Sequence changes in a minibinder against a lectin-like protein from Uranotaenia lowii

Target, the Uranotaenia lowii lectin-like protein: MQSKVCVLLLAALVSSVASAPEKSSRVINPYVDMKVTRDFWGAWRYCESQGMQMPTITSDVDFNNYRLAISADMNGNWWIGAVDFGASPGSFVWITNGKGVSSPSGYTNWYPNEPNNLNGVERCMELRTQFWNDADCSLQRNVVCQQKTTC

Starting binder: MKVKSFDELAKLITEKVEEMADNINAKNVREVTQFIKEQVGGDKDALKKAAKVLLQRLIEVIQ

Modelled complex:
């Protein structure tokens, strides 16, 4: 059985959506629009201060859930929890686990010709409209946090 | 590289992350990445290794 923390969290969430359209899927969306803007590293600190983590997206299911969390403002720019420290173009890693962004599933959603950090300056990952883009980490972007899996 | 060894570089990275633990932001992280580049120059393998150390230390301090 899941840990007591996971069971309590899931039970509370299920209760709160009991009146929602049911169906075969009751997947809890772990992504939360925090309704604030920060630079990338400030976003990371903010998510951790809330007991959450930066978003990690390794599948279409993850990305669809991420988009559902921000559906009210699809035209904004939103941080995604990956960084490229500039060692080589396209060397983005998830800050939650240090693994390469396309690893292991091969899933990515970059704009054409992205990432393109050729000069070795660190870059951060954002959602811009519907595709991933590398951006200056000092920009102010909307913050999405991801609930941690404590089970 | 200017430091005597990669182990010394890793130690310095750790110290710098600890110094900014209460104020991790884009400016402070960029200062550390620039320090790393100054120490390793164009050695891409050393840069990749140092970047992994930096990320691991940031994870440990923030969590």
């Amino acid at each position: 059985m899941q840990s007591k923390v996971c069971v309590l969290l899931l039970a509370a969430l299920v209760s709160s959506v009991a009146s929602a359209p049911e169906k075969s899927s009751r997947v809890i969306n772990p992504y939360v629009d925090m309704k604030v803007t920060r630079d990338f590293w400030g976003a990371w600190r903010y998510c951790e201060s809330q007991g959450m983590q930066m978003p990690t997206i390794t599948s279409d299911v993850d990305f669809n859930n991420y988009r559902l969390a921000i559906s009210a403002d699809m035209n904004g720019n939103w941080w995604i929890g990956a960084v490229d420290f500039g060692a080589s173009p396209g060397s983005f890693v998830w800050i939650t686990n240090g693994k390469g962004v396309s690893s292991p599933s091969g899933y990515t959603n970059w704009y054409p010709n992205e990432p393109n950090n050729l000069n070795g300056v660190e870059r951060c990952m954002e959602l811009r409209t519907q595709f991933w883009n590398d951006a200056d980490c000092s920009l102010q972007r909307n913050v999405v946090c991801q609930q941690k899996t404590t089970c | 590289m200017k430091v005597k060894s990669f182990d010394e570089l890793a130690k310095l990275i750790t110290e710098k992350v600890e110094e900014m633990a209460d104020n991790i932001n884009a400016k402070n992280v960029r200062e550390v990445t620039q320090f790393i580049k100054e120490q390793v120059g164009g050695d891409k393998d050393a840069l990749k290794k140092a970047a992994k150390v930096l990320l691991q230390r940031l994870i440990e301090v923030i969590q």

All structures and mutation effects were inferred from computational predictions, and none was measured.

1. The binder mutations Ala21→Gly/Ala26→His came out ahead of the starting design in the prediction, and this candidate became the reference. Loop position 21 made no stable target contact in either form. In helix 2, His26 kept the packing of Ala26 against target Ser138 but lost the packing and backbone hydrogen bond to target Asp39. Binder Arg30 also lost its salt bridge to target Asp136. These losses did not explain the improvement.

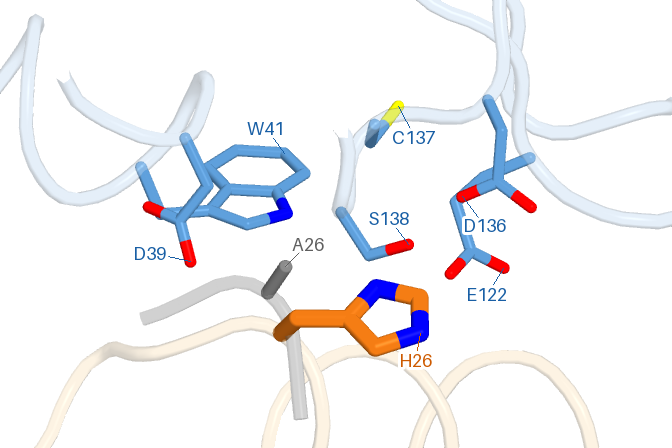
Ala26→His near target Asp39, Asp136 and Ser138, with the old side chain in gray, the new one in orange and target residues in blue. Each close-up shows one of several predicted models, with close polar atoms joined by dashes; the text goes by what most predictions agree on, which may be fewer bonds.

2. Val29→Ile/Leu58→Phe weakened the modelled interaction and was not kept. Ile29 in helix 2 reached target Phe85 and Glu122 as well as Trp41. In helix 3, Phe58 stayed on target Trp41 but exchanged Trp44 for Phe85, and binder Ile24 replaced Ile59 against target Trp44. The larger side chains may have disturbed the fit around these aromatic rings.

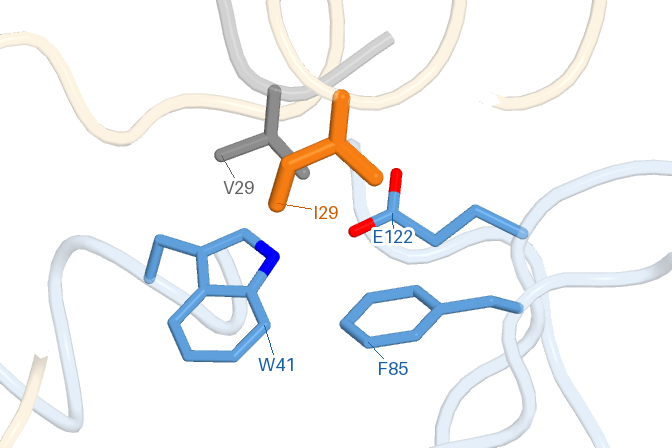
Val29→Ile beside target Trp41, Phe85 and Glu122.

3. Leu54→Ala was expected to give a much weaker binder than the reference. Leu54 in helix 3 had rested against target Phe85, and with alanine the binder could not be placed reliably. Truncation probably removed hydrophobic packing needed to seat the helix on that ring.

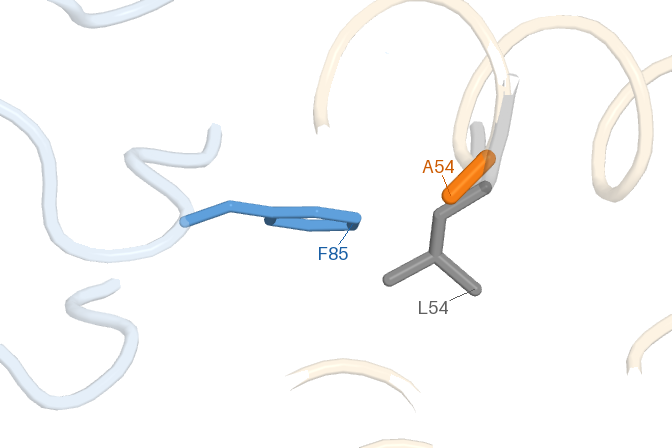
Leu54→Ala beside target Phe85.

4. The predicted effect of Lys48→Arg/Leu54→Ile was strongly negative, so the reference stood. Arg48 in helix 3 lost the contact that lysine had made with target Ala87, while Ile54 still met target Phe85. A β-branched residue may have suited this helical site poorly, but the two mutations were not separated.

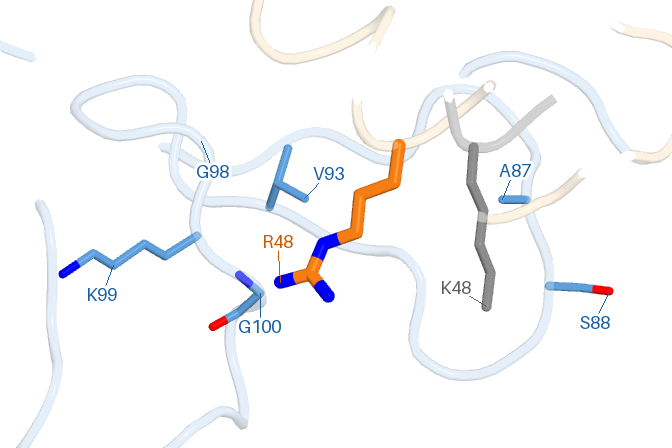
Lys48→Arg near target Ala87, Ser88 and Val93.

5. Ile24→Leu/Ile59→Val fell far behind in the prediction and was discarded. Binder loop residue Ile24 had lain against target Trp41, with a backbone hydrogen bond to Arg45, and Ile59 in helix 3 had contacted target Trp44. No dependable binding arrangement emerged for the candidate. Both mutations preserved hydrophobicity, suggesting that shape or size mattered at one or both sites.

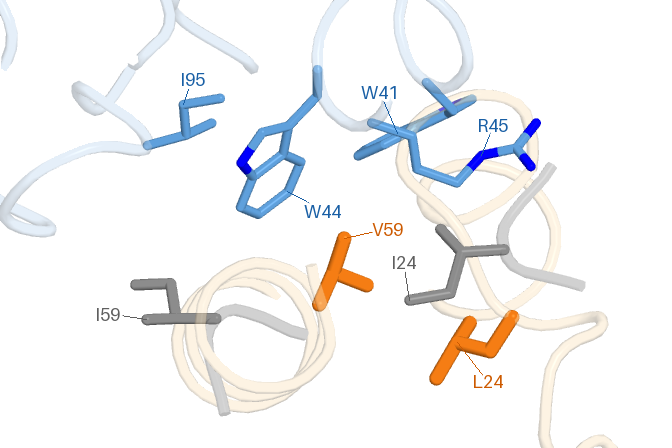
Ile24→Leu/Ile59→Val overlaid on the earlier design's pose, near target Trp41, Trp44 and Arg45.

6. His26→Arg/Leu58→Ala was far inferior to the reference by the score. His26 had touched target Ser138, and Leu58 had spanned target Trp41 and Trp44. The candidate's position on the target was uncertain. Loss of the leucine's nonpolar bulk was a plausible cause, although the long, charged Arg26 could have contributed.

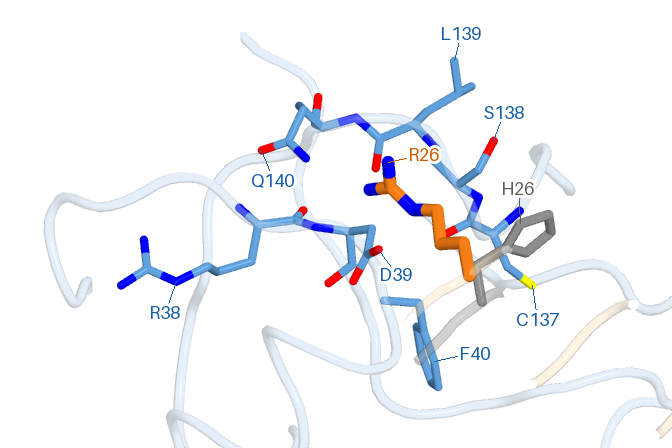
His26→Arg overlaid on the earlier design's pose, near target Asp39, Cys137 and Ser138.

7. Ile59→Tyr left the modelled interaction essentially unchanged and was not adopted. Where isoleucine had only packed against target Trp44, tyrosine also reached Glu48 and Ile95 and hydrogen-bonded to Trp44 and the Ile95 backbone. Binder Ile24 and His26 gained contacts, whereas binder Ile62 lost target Arg45. A richer set of contacts thus brought no predicted advantage.

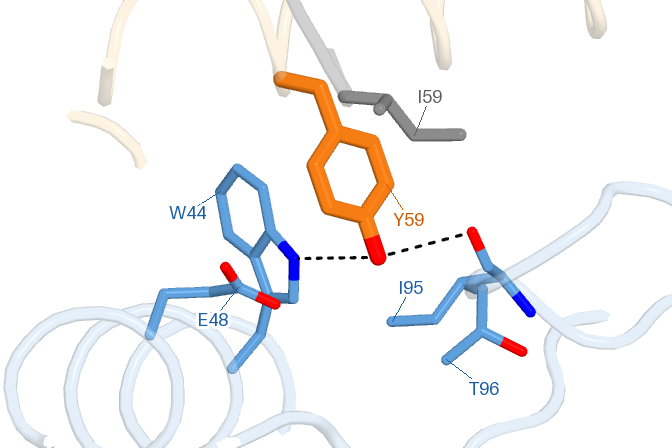
Ile59→Tyr among target Trp44, Glu48, Ile95 and Thr96.

8. With Val29→Leu, the modelled interaction became much weaker, and valine was retained. Leucine still contacted target Trp41, but binder Arg30 lost its salt bridge to target Glu122, and binder Ile62 left target Arg45. The site appeared to have little room for a longer side chain, which may have displaced other parts of the interface.

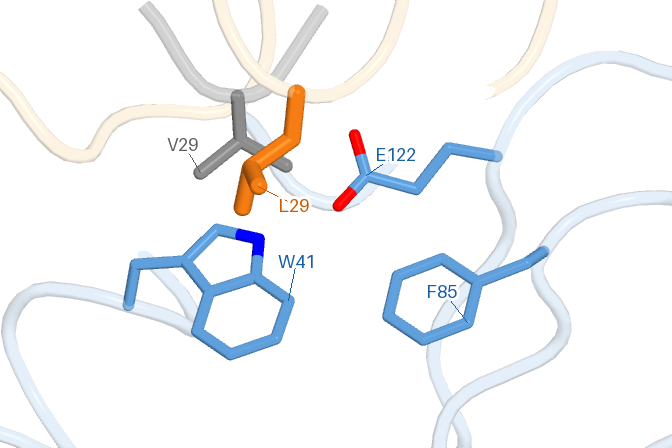
Val29→Leu beside target Trp41, Phe85 and Glu122.

9. Leu47→His had a positive predicted effect and was carried forward. Leu47 in helix 3 had contacted only target Ala87. Histidine kept that contact, added target Gly86 and formed a hydrogen bond to the backbone of target Phe85. Its ring probably suited this target loop because it could both pack and engage a polar main-chain group, which leucine could not do.

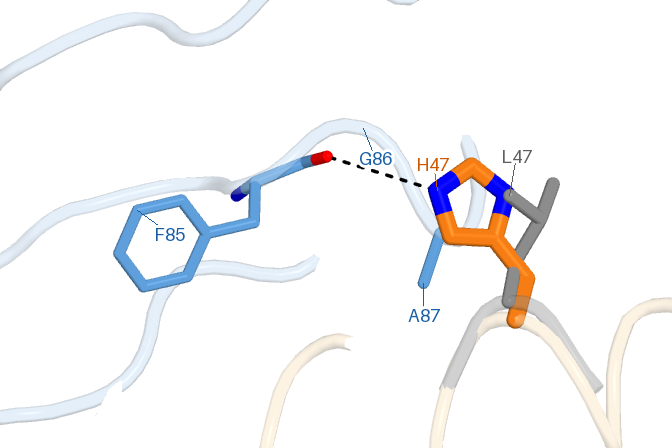
Leu47→His beside target Phe85, Gly86 and Ala87.

10. Arg30→Gln/Gln34→Glu, both in helix 2, came out behind the new reference in the prediction. Arg30 had packed against target Val121 and formed a salt bridge with Glu122, which Gln30 merely grazed. Glu34 lost a marginal contact with target Val121. Hydrogen bonds from binder Thr33 to target Glu122 and from binder Lys37 to the target Asn119 backbone also disappeared. A more negative helix was probably a poorer match for the nearby target carboxylate.

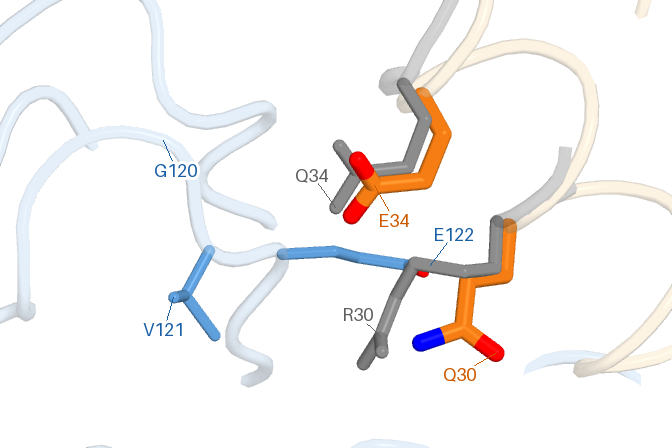
Arg30→Gln/Gln34→Glu near target Gly120, Val121 and Glu122.

11. The Lys37→Glu/Lys44→Arg candidate was expected to be a weaker binder and was set aside. Glu37 lost the lysine's hydrogen bond to the target Asn119 backbone and only brushed Val121. Position 44 exchanged a glancing contact with target Ala87 for packing against Ser88. That gain may have been outweighed by the lost bond and the charge reversal.

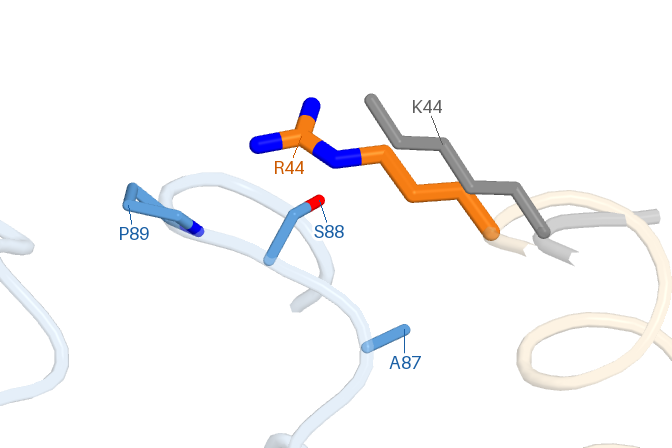
Lys44→Arg near target Ala87, Ser88 and Pro89.

12. His26→Ala/Ile59→Arg strengthened the modelled interaction and became the reference. Position 26 returned to its original alanine and stayed against target Ser138. Arg59 preserved the packing on target Trp44 and added hydrogen bonds to the backbone of target Ile95 and Thr96. Arginine plausibly fitted because its aliphatic stem could lie on the ring while its tip reached main-chain carbonyls, though the reversion may also have helped.

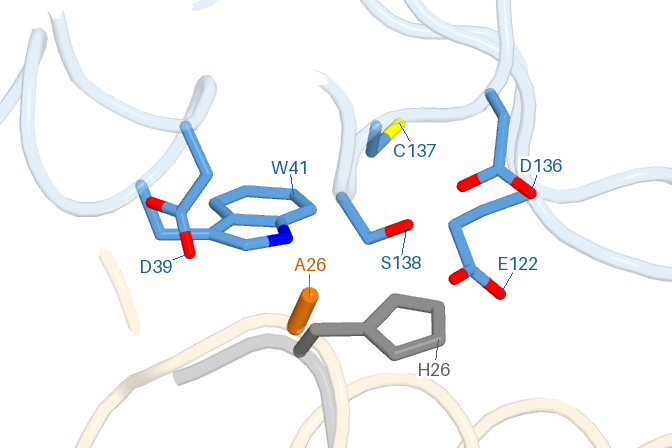
His26→Ala near target Asp39, Asp136 and Ser138.

13. Asn25→Pro/Gln63→Val was superior by the score, and both mutations were kept. Asn25 had lightly touched target Trp41, whereas Pro25 made no persistent contact, although neighbouring binder Ile24 now packed against that ring. At the binder's C-terminus, Val63 retained the contact with target Glu48 and added Trp44. A stiffer loop, extra hydrophobic packing or both could have accounted for the gain.

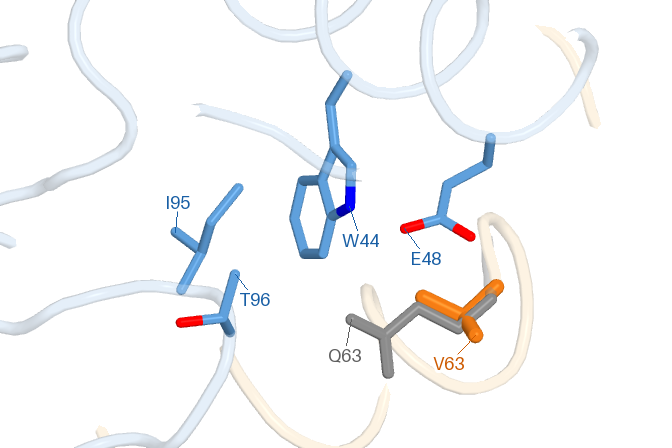
Gln63→Val near target Trp44, Glu48, Ile95 and Thr96.

14. Ile24→Glu/Lys44→Leu had a large negative predicted effect and was dropped. Glu24 no longer contacted target Trp41, and binder Val63 came away from target Trp44. Leu44 sat more closely on target Ala87 than lysine had. The likelier cause was the charge introduced where a hydrophobic side chain had covered an aromatic ring.

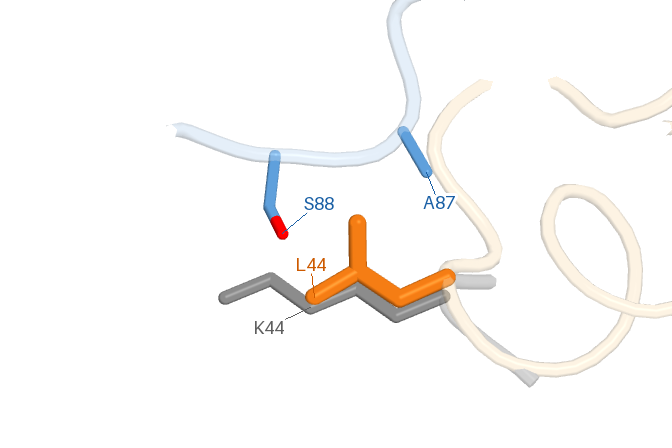
Lys44→Leu beside target Ala87 and Ser88.

15. Arg30→His/Lys44→Arg came out level in the prediction, leaving the reference in place. Arg30 had contacted target Val121 and Glu122, with a salt bridge to Asp136 and a hydrogen bond to Ser138. His30 engaged only target Glu122, through packing and a hydrogen bond. Arg44 hydrogen-bonded to the backbone of target Ala87, which lysine had hardly reached. Either the salt bridge was dispensable or the new bonds compensated for it.

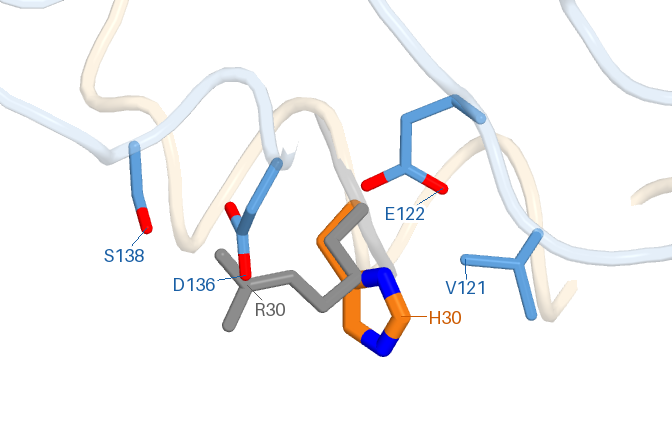
Arg30→His among target Val121, Glu122, Asp136 and Ser138.

16. The modelled interaction became weaker with Arg59→Phe, so arginine stayed. Phenylalanine kept the packing against target Trp44 but could not hydrogen-bond to the backbone of Ile95 and Thr96, which suggested that arginine's polar tip contributed. Since tyrosine had bonded to target Ile95 without outperforming isoleucine, arginine's charge or its reach to target Thr96 may have been the distinguishing feature.

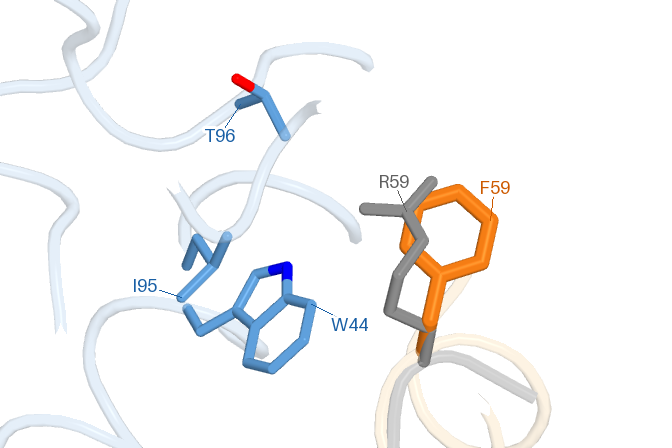
Arg59→Phe beside target Trp44, Ile95 and Thr96.

17. Val63→Asp was expected to make the binder much weaker and was rejected. The valine's packing against target Trp44 and Glu48 gave way to a carboxylate lying close to that of Glu48. Charge repulsion probably compounded the loss of nonpolar contact.

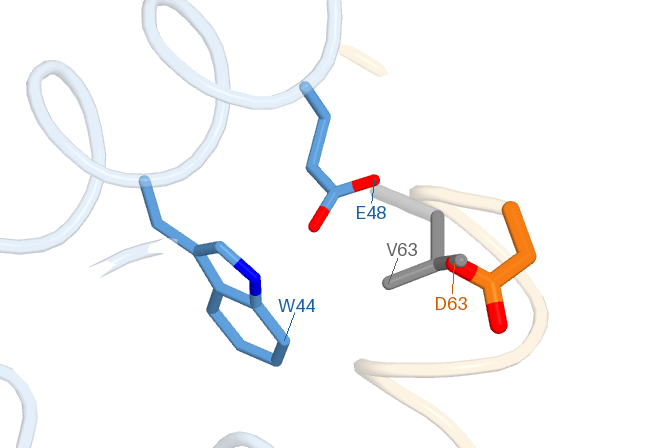
Val63→Asp beside target Trp44 and Glu48.

18. By the score, Leu58→Val was far inferior to the reference. Valine still met target Trp41 and Trp44 but no longer reached Phe85. Binder Thr33 also lost target Phe85, and binder Val63 lost target Trp44 and Glu48. The shorter, β-branched residue apparently could not fill the space among the rings, altering how both helices sat.

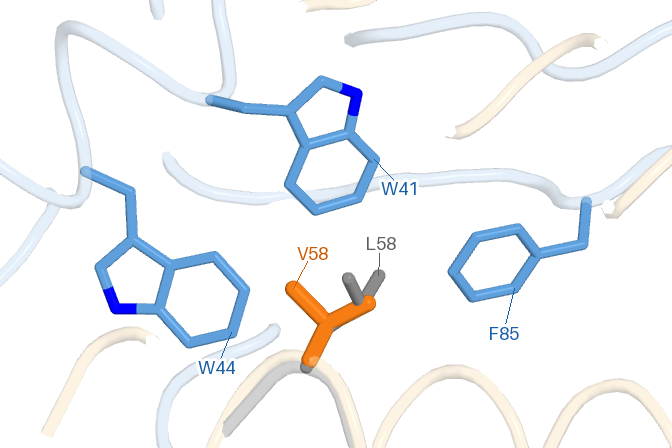
Leu58→Val among target Trp41, Trp44 and Phe85.

19. The predicted effect of Asp22→Glu/Ile24→Trp was negative, and neither loop mutation was kept. Glu22 made a backbone hydrogen bond to target Arg45, which aspartate had only skimmed, and Trp24 added target Trp44 to the existing Trp41 contact. Binder Val63, however, lost target Trp44, suggesting that the bulky indole displaced existing packing.

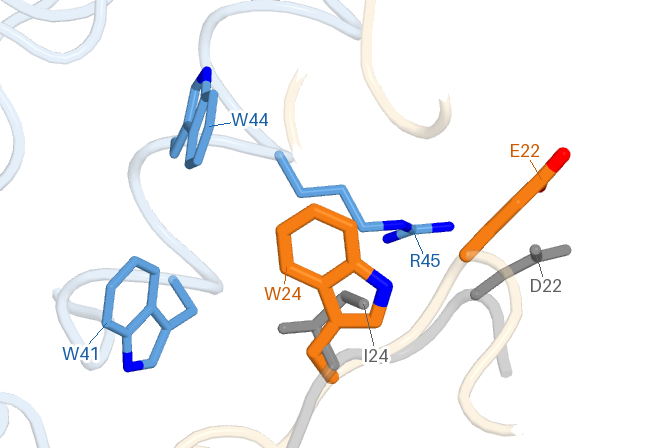
Asp22→Glu/Ile24→Trp near target Trp41, Trp44 and Arg45.

The best design overall was candidate 13, which came out far ahead of the start in the prediction and had a confidently modelled interface. It carried Ala21→Gly/Asn25→Pro/Leu47→His/Ile59→Arg/Gln63→Val.

Final binder: MKVKSFDELAKLITEKVEEMGDNIPAKNVREVTQFIKEQVGGDKDAHKKAAKVLLQRLREVIV

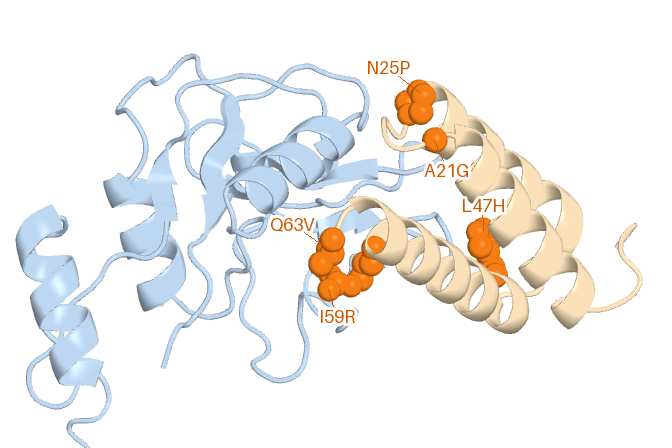
The final complex, with the target in pale blue, the binder in pale orange and side chains that differ from the start as orange spheres.

The predictions favored closely fitted aliphatic side chains over the target's aromatic residues: binder Ile24 and Val29 on target Trp41, binder Leu54 on target Phe85, binder Val63 on target Trp44, and binder Leu58 among these rings. Binder Ala51, Leu55 and Ile62 completed this surface but were not varied. Around it, the predictions favored side chains able to pack and also hydrogen-bond to the target backbone, namely His47 at target Phe85 and Arg59 at target Ile95 and Thr96. Near target Glu122, they favored Arg30, with histidine comparable when accompanied by Arg44.

They disfavored shortening binder Leu54 or Leu58, lengthening binder Val29, and placing an acid at position 63 beside target Glu48. Acids at binder positions 24, 34 and 37 and large aromatics at 24 and 58 also appeared best avoided, although each was tested only alongside another mutation.